The binder covers a surface of the target, the cytotoxic translational repressor of a Pseudomonadota toxin-antitoxin stability system, that is formed by helices and a neighbouring strand. Charged side chains surround a small hydrophobic patch there. The binder is a 64-residue, three-helix miniprotein. All structures, and all gains or losses in binding, come from computation rather than measurement.

Target: MDRPVAGGIRITRVRTTKRFEKDYKKLPDVIKDQVDICLRLLLDDPMPGRLRFEKLNGYRNPNIYSIHVTRNHSHKLTLEIEDNVATLRRVGTHKTIDRSP

Starting design: QRSLGYRIAFRILRLLARLANGGKLVTVEFTAETFDAVARRAEEDPEWARRMVAAIEAEDEEDQ

Folding the sequences together gives this model.
Amino acid sequence: MDRPVAGGIRITRVRTTKRFEKDYKKLPDVIKDQVDICLRLLLDDPMPGRLRFEKLNGYRNPNIYSIHVTRNHSHKLTLEIEDNVATLRRVGTHKTIDRSP
Amino acid sequence: QRSLGYRIAFRILRLLARLANGGKLVTVEFTAETFDAVARRAEEDPEWARRMVAAIEAEDEEDQ
């Protein structure tokens, strides 16, 4: 039995989508810097609490998860998870992501 | 883990993936091992890192 045992989510591989790539390209460089660090943190075991990893209510098939990617919580990133692979969906301002995760 | 290399590693991975696919839009895939290898290379070789950043910036301008 691997860690974490208590039903924690373990991500071992990150994959982007075309939609994510378009979102990411539009970000200011200072935001891209912070996103890049957070993408690495997704792969930590355990994932750090500063990411505020959570499942979004009301979404299934697939479940959608979010993290905060800036220290001031201005930007979020959404993802799906299957077989320990995180597939990145969107990245943008809190408002944009809440409207269309 | 908050060094300069870690702040640009994903963008370098994106650049390398696009170059391997003839400059076309692609999706990117990585593990901790591949991310860390790129981040460490950027820290060990600042000239290489600067060339990667310049290439990234040049592509960003062309896309717009």

Mutations always refer to the binder, and each variant is made from and compared with the working design, the best so far.

## Variant 1

R14F, E29H and F30S together score far below the starting design. In binder helix 1, Phe14 cannot keep arginine's salt bridge to target Glu21. In the following loop, His29 gives up bridges to target Arg13 and Arg15, while Ser30 keeps a backbone hydrogen bond but loses side-chain contact with target Val14, Leu39 and Leu43. Any of these losses could contribute.

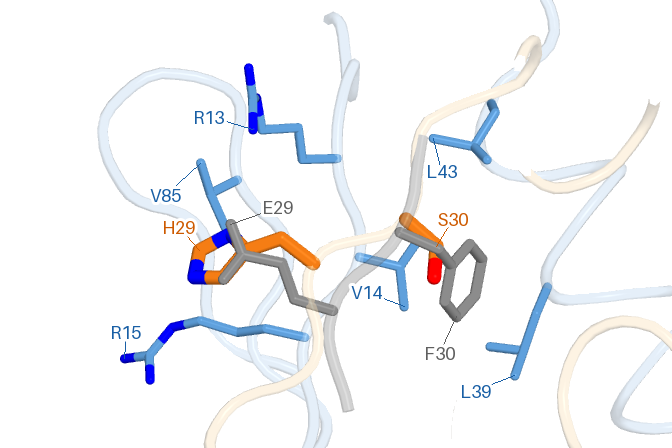
F30S and E29H near target Arg13, Val14, Arg15, Leu39 and Leu43, with old side chains gray, new ones orange and target residues blue. The close-ups each come from a single predicted structure, whose polar contacts are dashed; the text follows the consensus of the predictions, so the two can differ.

## Variant 2

Y6Q with F35Y is predicted to be tolerated. Gln6 in helix 1 loses contact with target Arg40. Tyr35 in helix 2 still lies against that arginine and adds a hydrogen bond to the target's Asp36 backbone. With no net gain, neither mutation is kept.

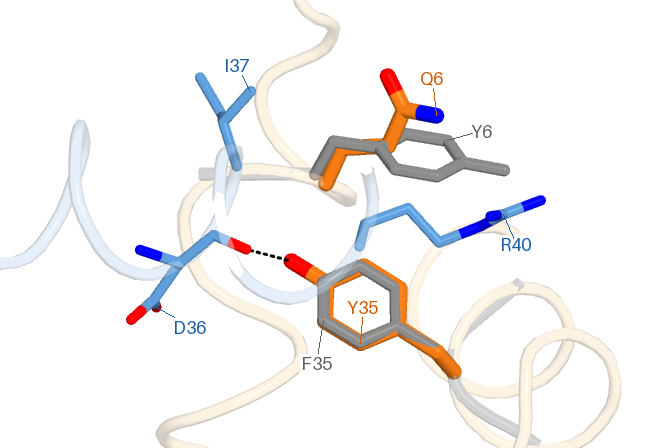
F35Y and Y6Q with target Asp36, Ile37 and Arg40.

## Variant 3

D60E and D63T, in helix 3, leave predicted affinity about unchanged. Glu60 preserves the salt bridge to target Lys32 but lies near the like-charged target Asp29. Thr63 gives up a bridge to target Lys25, which therefore seems dispensable. The starting design stays.

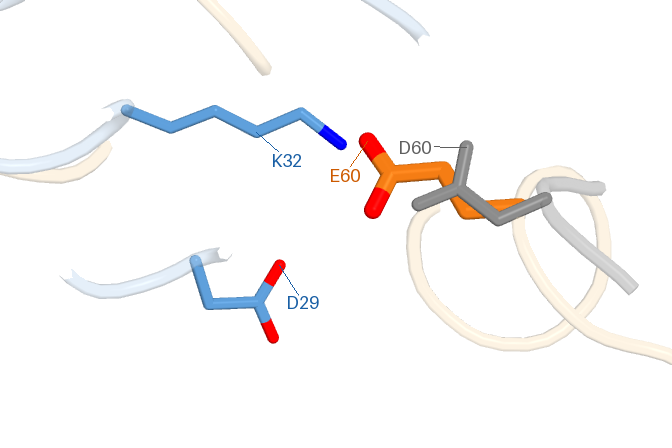
D60E with target Asp29 and Lys32.

## Variant 4

The combination F30H, A32E and F35L is predicted to be severely damaging. The smaller, more polar His30 no longer reaches target Leu43. In helix 2, Leu35 still touches target Arg40 and Glu32 gains a salt bridge to it. Poorer cover of the hydrophobic patch may outweigh that new charge pair.

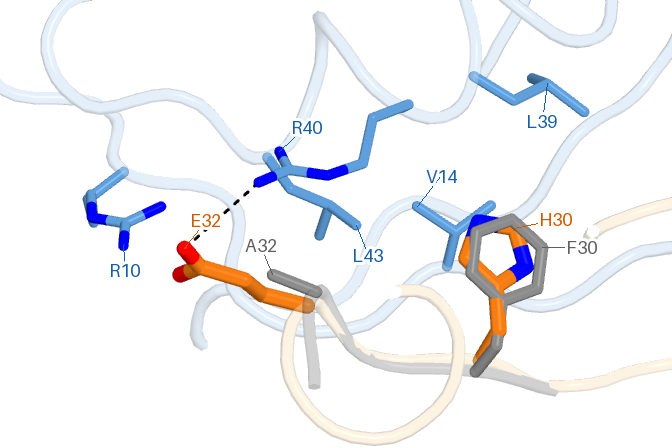
F30H and A32E with target Arg10, Val14, Leu39, Arg40 and Leu43.

## Variant 5

With F10H, R14A and F30L, predicted affinity is lower. His10 in helix 1 forms hydrogen bonds to target Glu21 and Asp36 but loses phenylalanine's contacts with target Thr16 and Phe20. Ala14 leaves the interface, and Leu30 reaches target Val14 but neither Leu39 nor Leu43. The added polar bonds apparently do not compensate.

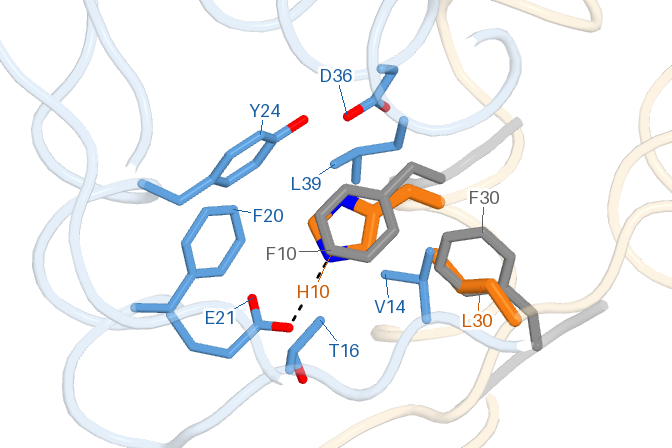
F10H and F30L with target Val14, Thr16, Phe20, Glu21, Tyr24, Asp36 and Leu39.

## Variant 6

R2P with V26A scores above the starting design, and this variant becomes the working design. Near the binder's N-terminus, Pro2 keeps the contact with target Ile37 while removing a positive charge close to target Arg50. Loop position 26 only grazes target Glu21, before and after. Relief of repulsion is a plausible cause, though neither mutation is tested alone.

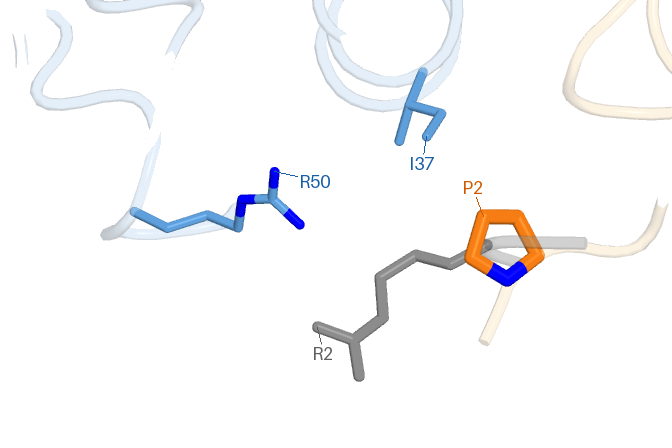
R2P with target Ile37 and Arg50.

## Variant 7

Y6K, F35W and E43D score level with the working design and are not kept. Lys6 loses contact with target Arg40, whereas the larger Trp35 spans target Asp36, Leu39 and Arg40. Position 43 in helix 2 stays off the interface. Position 35 evidently has room for a larger ring.

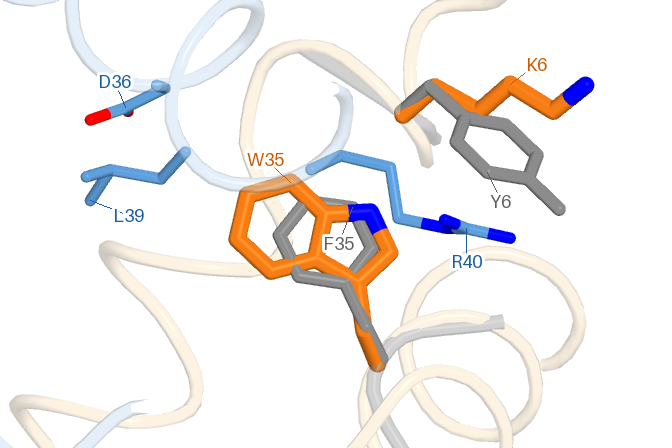
F35W and Y6K with target Asp36, Leu39 and Arg40.

## Variant 8

Predicted affinity is much lower with P2A, R14A and D36A. Ala2 loses target Ile37, Ala14 loses the bridge to target Glu21 and the contact with Tyr24, and Ala36 in helix 2 loses the bridge to target Arg40. Removing two charge pairs probably accounts for much of the drop.

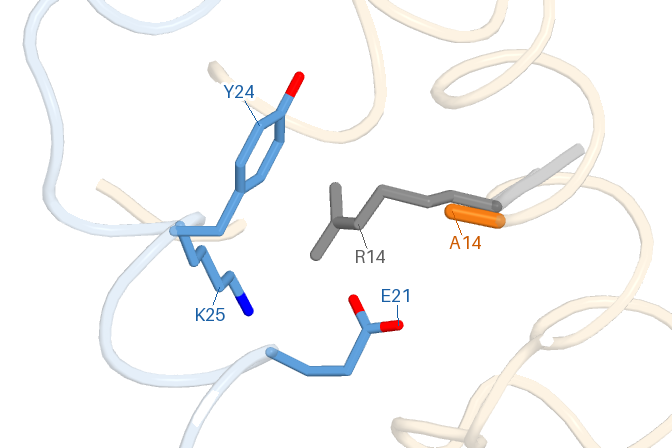
R14A with target Glu21, Tyr24 and Lys25.

## Variant 9

The pair L25E and A39V is predicted to be neutral and is not adopted. Binder loop residue Leu25 rests against target Glu21 and Lys22. Glutamate instead forms a salt bridge with target Lys25 but sits near Glu21, so attraction and repulsion may cancel. Position 39 in helix 2 makes no lasting target contact.

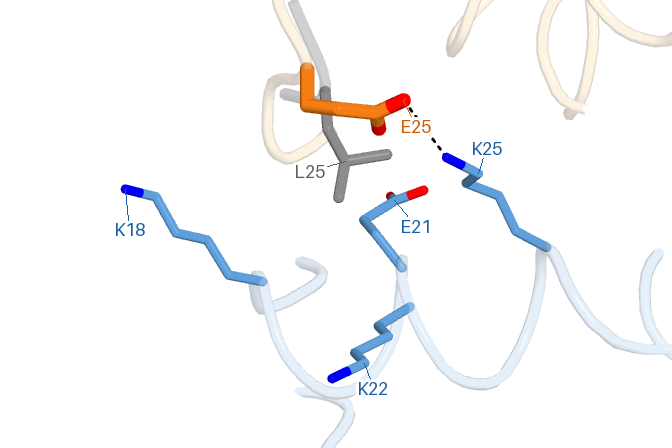
L25E with target Lys18, Glu21, Lys22 and Lys25.

## Variant 10

Combining L25E, A39V and W48F gives about the same predicted affinity as the working design, which stays. Glu25 again bridges to target Lys25, this time without nearing Glu21, and position 48 in helix 3 is off the interface. Binder Phe10 and Phe30 lose contact with target Phe20 and Leu39, respectively, perhaps offsetting the bridge.

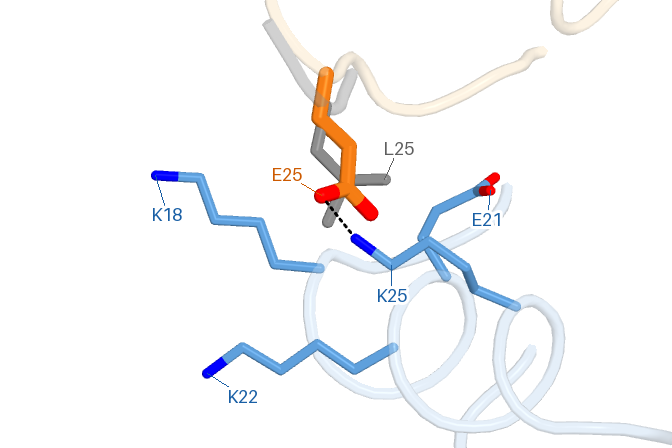
L25E beside target Lys18, Glu21, Lys22 and Lys25.

## Variant 11

Together, L25E, E43D and A55G are predicted to be advantageous, and all three are carried forward. Glu25 pairs with target Lys25, and binder Arg7 gains a salt bridge to target Asp33. Neither Asp43 nor Gly55, in helix 3, holds a target contact. L25E and E43D have both appeared in neutral variants, so the gain may involve Gly55 or the combination.

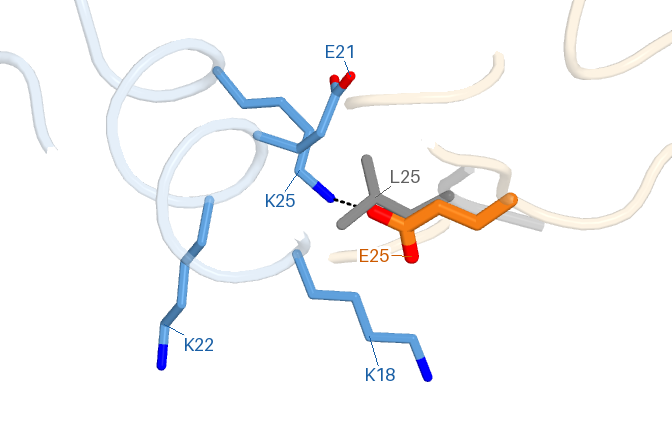
L25E among target Lys18, Glu21, Lys22 and Lys25.

## Variant 12

Y6L, R7V and F35Y are predicted to be tolerated but are not retained. Leu6 loses target Arg40, and Tyr35 again donates a hydrogen bond to the target's Asp36 backbone. Val7 in helix 1 still touches target Asp33 and Ile37, without arginine's salt bridge, suggesting that this bridge is optional.

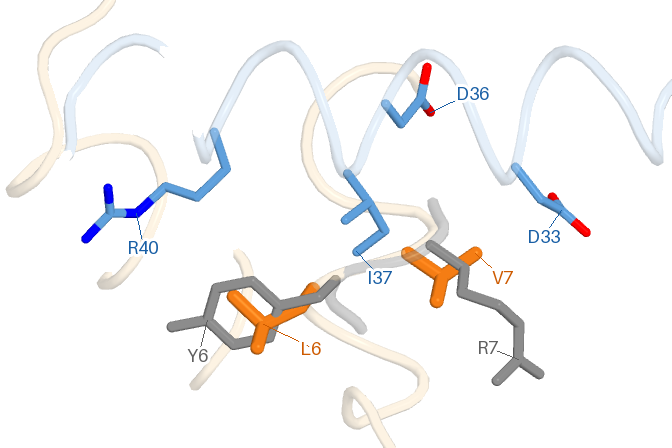
R7V and Y6L with target Asp33, Asp36, Ile37 and Arg40.

## Variant 13

R7K with T31L scores far below the working design. Previously, Arg7 bridged to target Asp33 and loop residue Thr31 lay against target Arg13. The variant cannot be placed reliably on the target, so contacts offer no explanation. Since position 7 accepts valine, suspicion falls tentatively on T31L.

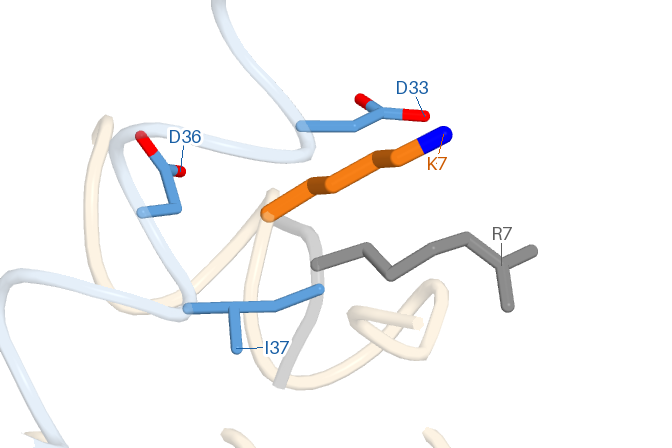
R7K with target Asp33, Asp36 and Ile37, the variant overlaid on the earlier design's pose.

## Variant 14

I8N and R14Y bring a large fall in predicted affinity. Position 8 in helix 1 only brushes target Asp36 with either side chain. Tyr14 touches target Glu21 and hydrogen-bonds to Lys25, but loses the Glu21 salt bridge and the Tyr24 contact. A neutral ring seems a poor substitute for arginine, although Asn8 may also disturb the binder's fold.

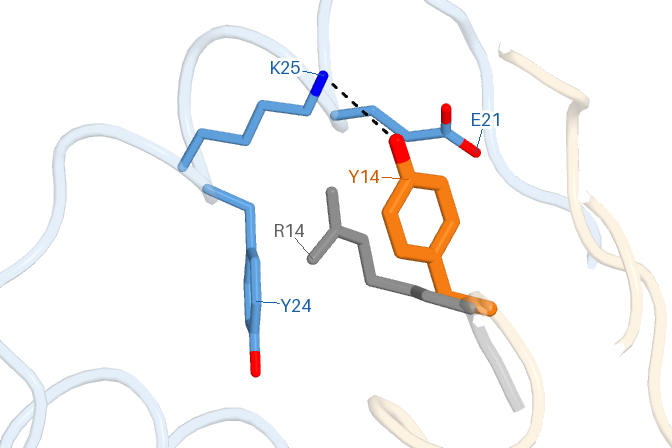
R14Y with target Glu21, Tyr24 and Lys25.

## Variant 15

I8P plus F30H is predicted to be damaging. His30 gains a hydrogen bond to the target's Leu39 backbone but again falls short of Leu43. Pro8 has no stable target contact, and proline may distort helix 1, whose Arg7 loses touch with target Ile37.

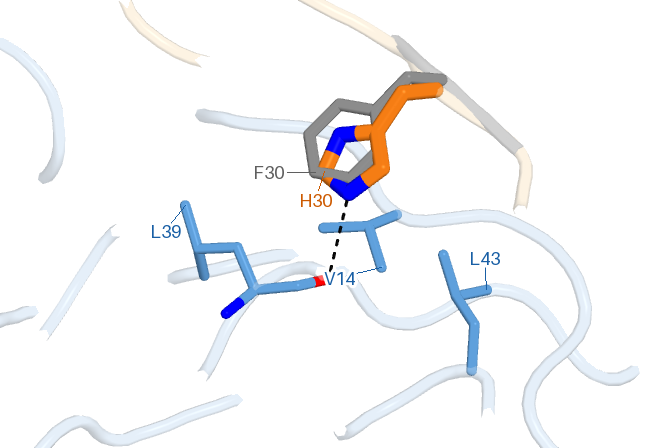
F30H with target Val14, Leu39 and Leu43.

## Variant 16

The variant carrying R14S, E57S and D60L scores far lower. Ser14 loses target Glu21 and Tyr24. In helix 3, Ser57 removes a like charge near target Asp29, and Leu60 loses contact with target Lys25. The result fits the earlier losses on replacing binder Arg14.

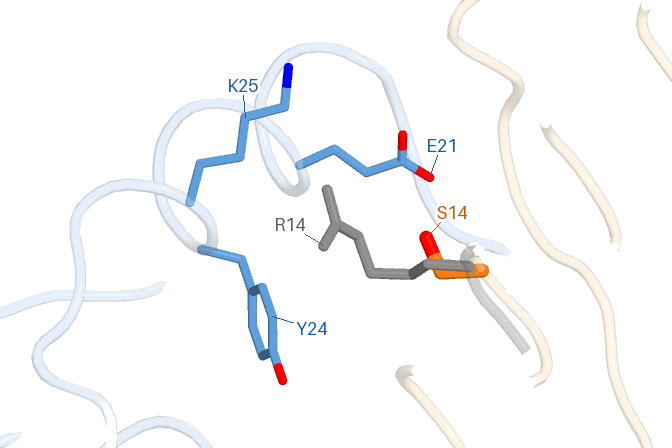
R14S with target Glu21, Tyr24 and Lys25.

## Variant 17

For I8L, A9I and D36E, predicted affinity is much lower. Binder positions 8 and 9 still only skim target Asp36, and Glu36 preserves the bridge to target Arg40. These contacts do not explain the drop, though binder Pro2 and Arg11 also lose interactions, hinting at a shift of helix 1.

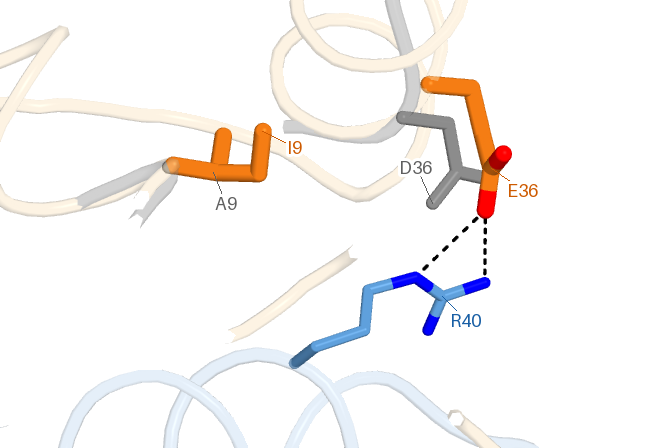
D36E and A9I with target Arg40.

## Variant 18

T27V, T31Y and A32E are predicted to be strongly damaging. Loop residue Val27 loses threonine's contacts with target Thr16, Thr17 and Lys18. Tyr31 leaves target Arg13 for the fringe of Asp36 and Ile37, and Glu32 loses target Leu43. The binder's loop appears to have moved off the target strand.

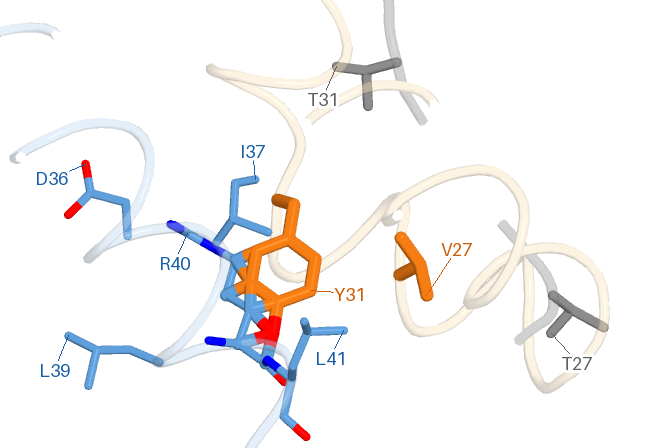
T31Y and T27V with target Asp36, Ile37, Leu39, Arg40 and Leu41, the old binder overlaid on the new pose.

## Variant 19

Y6Q, T31D and A42V score below the working design. Asp31 gains a salt bridge to target Arg13, but Gln6 loses target Arg40 and binder Arg7 loses target Asp33 and Ile37. Position 42 in helix 2 is off the interface. Y6Q was tolerated earlier, which points tentatively to the other mutations.

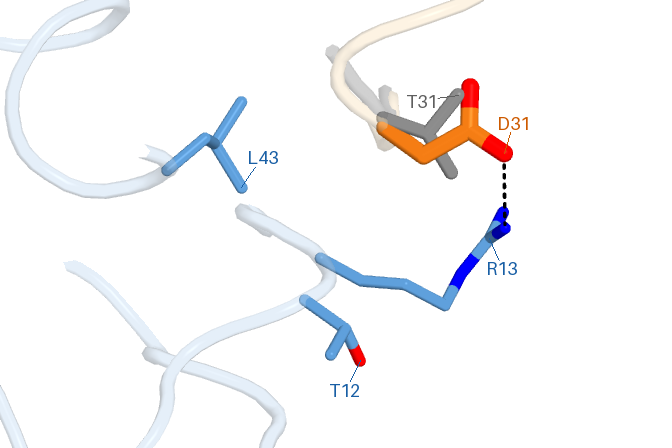
T31D with target Thr12, Arg13 and Leu43.

## The final design and the target's preferences

Variant 11 is the best overall. It carries R2P, L25E, V26A, E43D and A55G, scores far above the starting design, and has a confidently modelled interface.

Final design: QPSLGYRIAFRILRLLARLANGGKEATVEFTAETFDAVARRADEDPEWARRMVAGIEAEDEEDQ

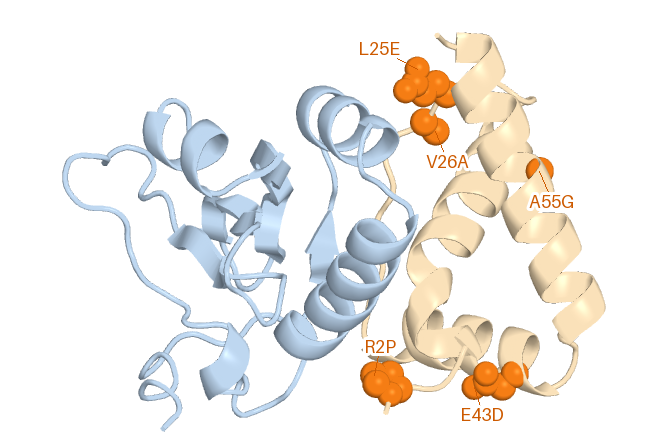
The whole final complex, target pale blue and binder pale orange, with side chains that differ from the start as orange spheres.

The predictions favor phenylalanine at binder positions 10 and 30, the first against target Phe20, Tyr24 and Leu39, the second covering target Val14, Leu39 and Leu43. They also favor arginine at 14, opposite target Glu21. Every variant replacing one of these scores lower, although always with other mutations present.

In the favored models, binder Val28 and Phe30 form backbone hydrogen bonds with target Thr16 and Val14, flanked by the small Thr27, Thr31 and Ala32. Binder Arg11, never varied, pairs with target Asp33 and Asp36, while binder Glu25, Glu29 and Asp36 meet target Lys25, Arg13 and Arg15, and Arg40, respectively. Binder positions 6, 60 and 63 appear permissive, and position 35 accepts several aromatic side chains.

The predictions argue against a positive charge near target Arg50, replacing binder Thr31, disturbing Ile8 in helix 1, and trading hydrophobic contact at positions 10 and 30 for new polar bonds.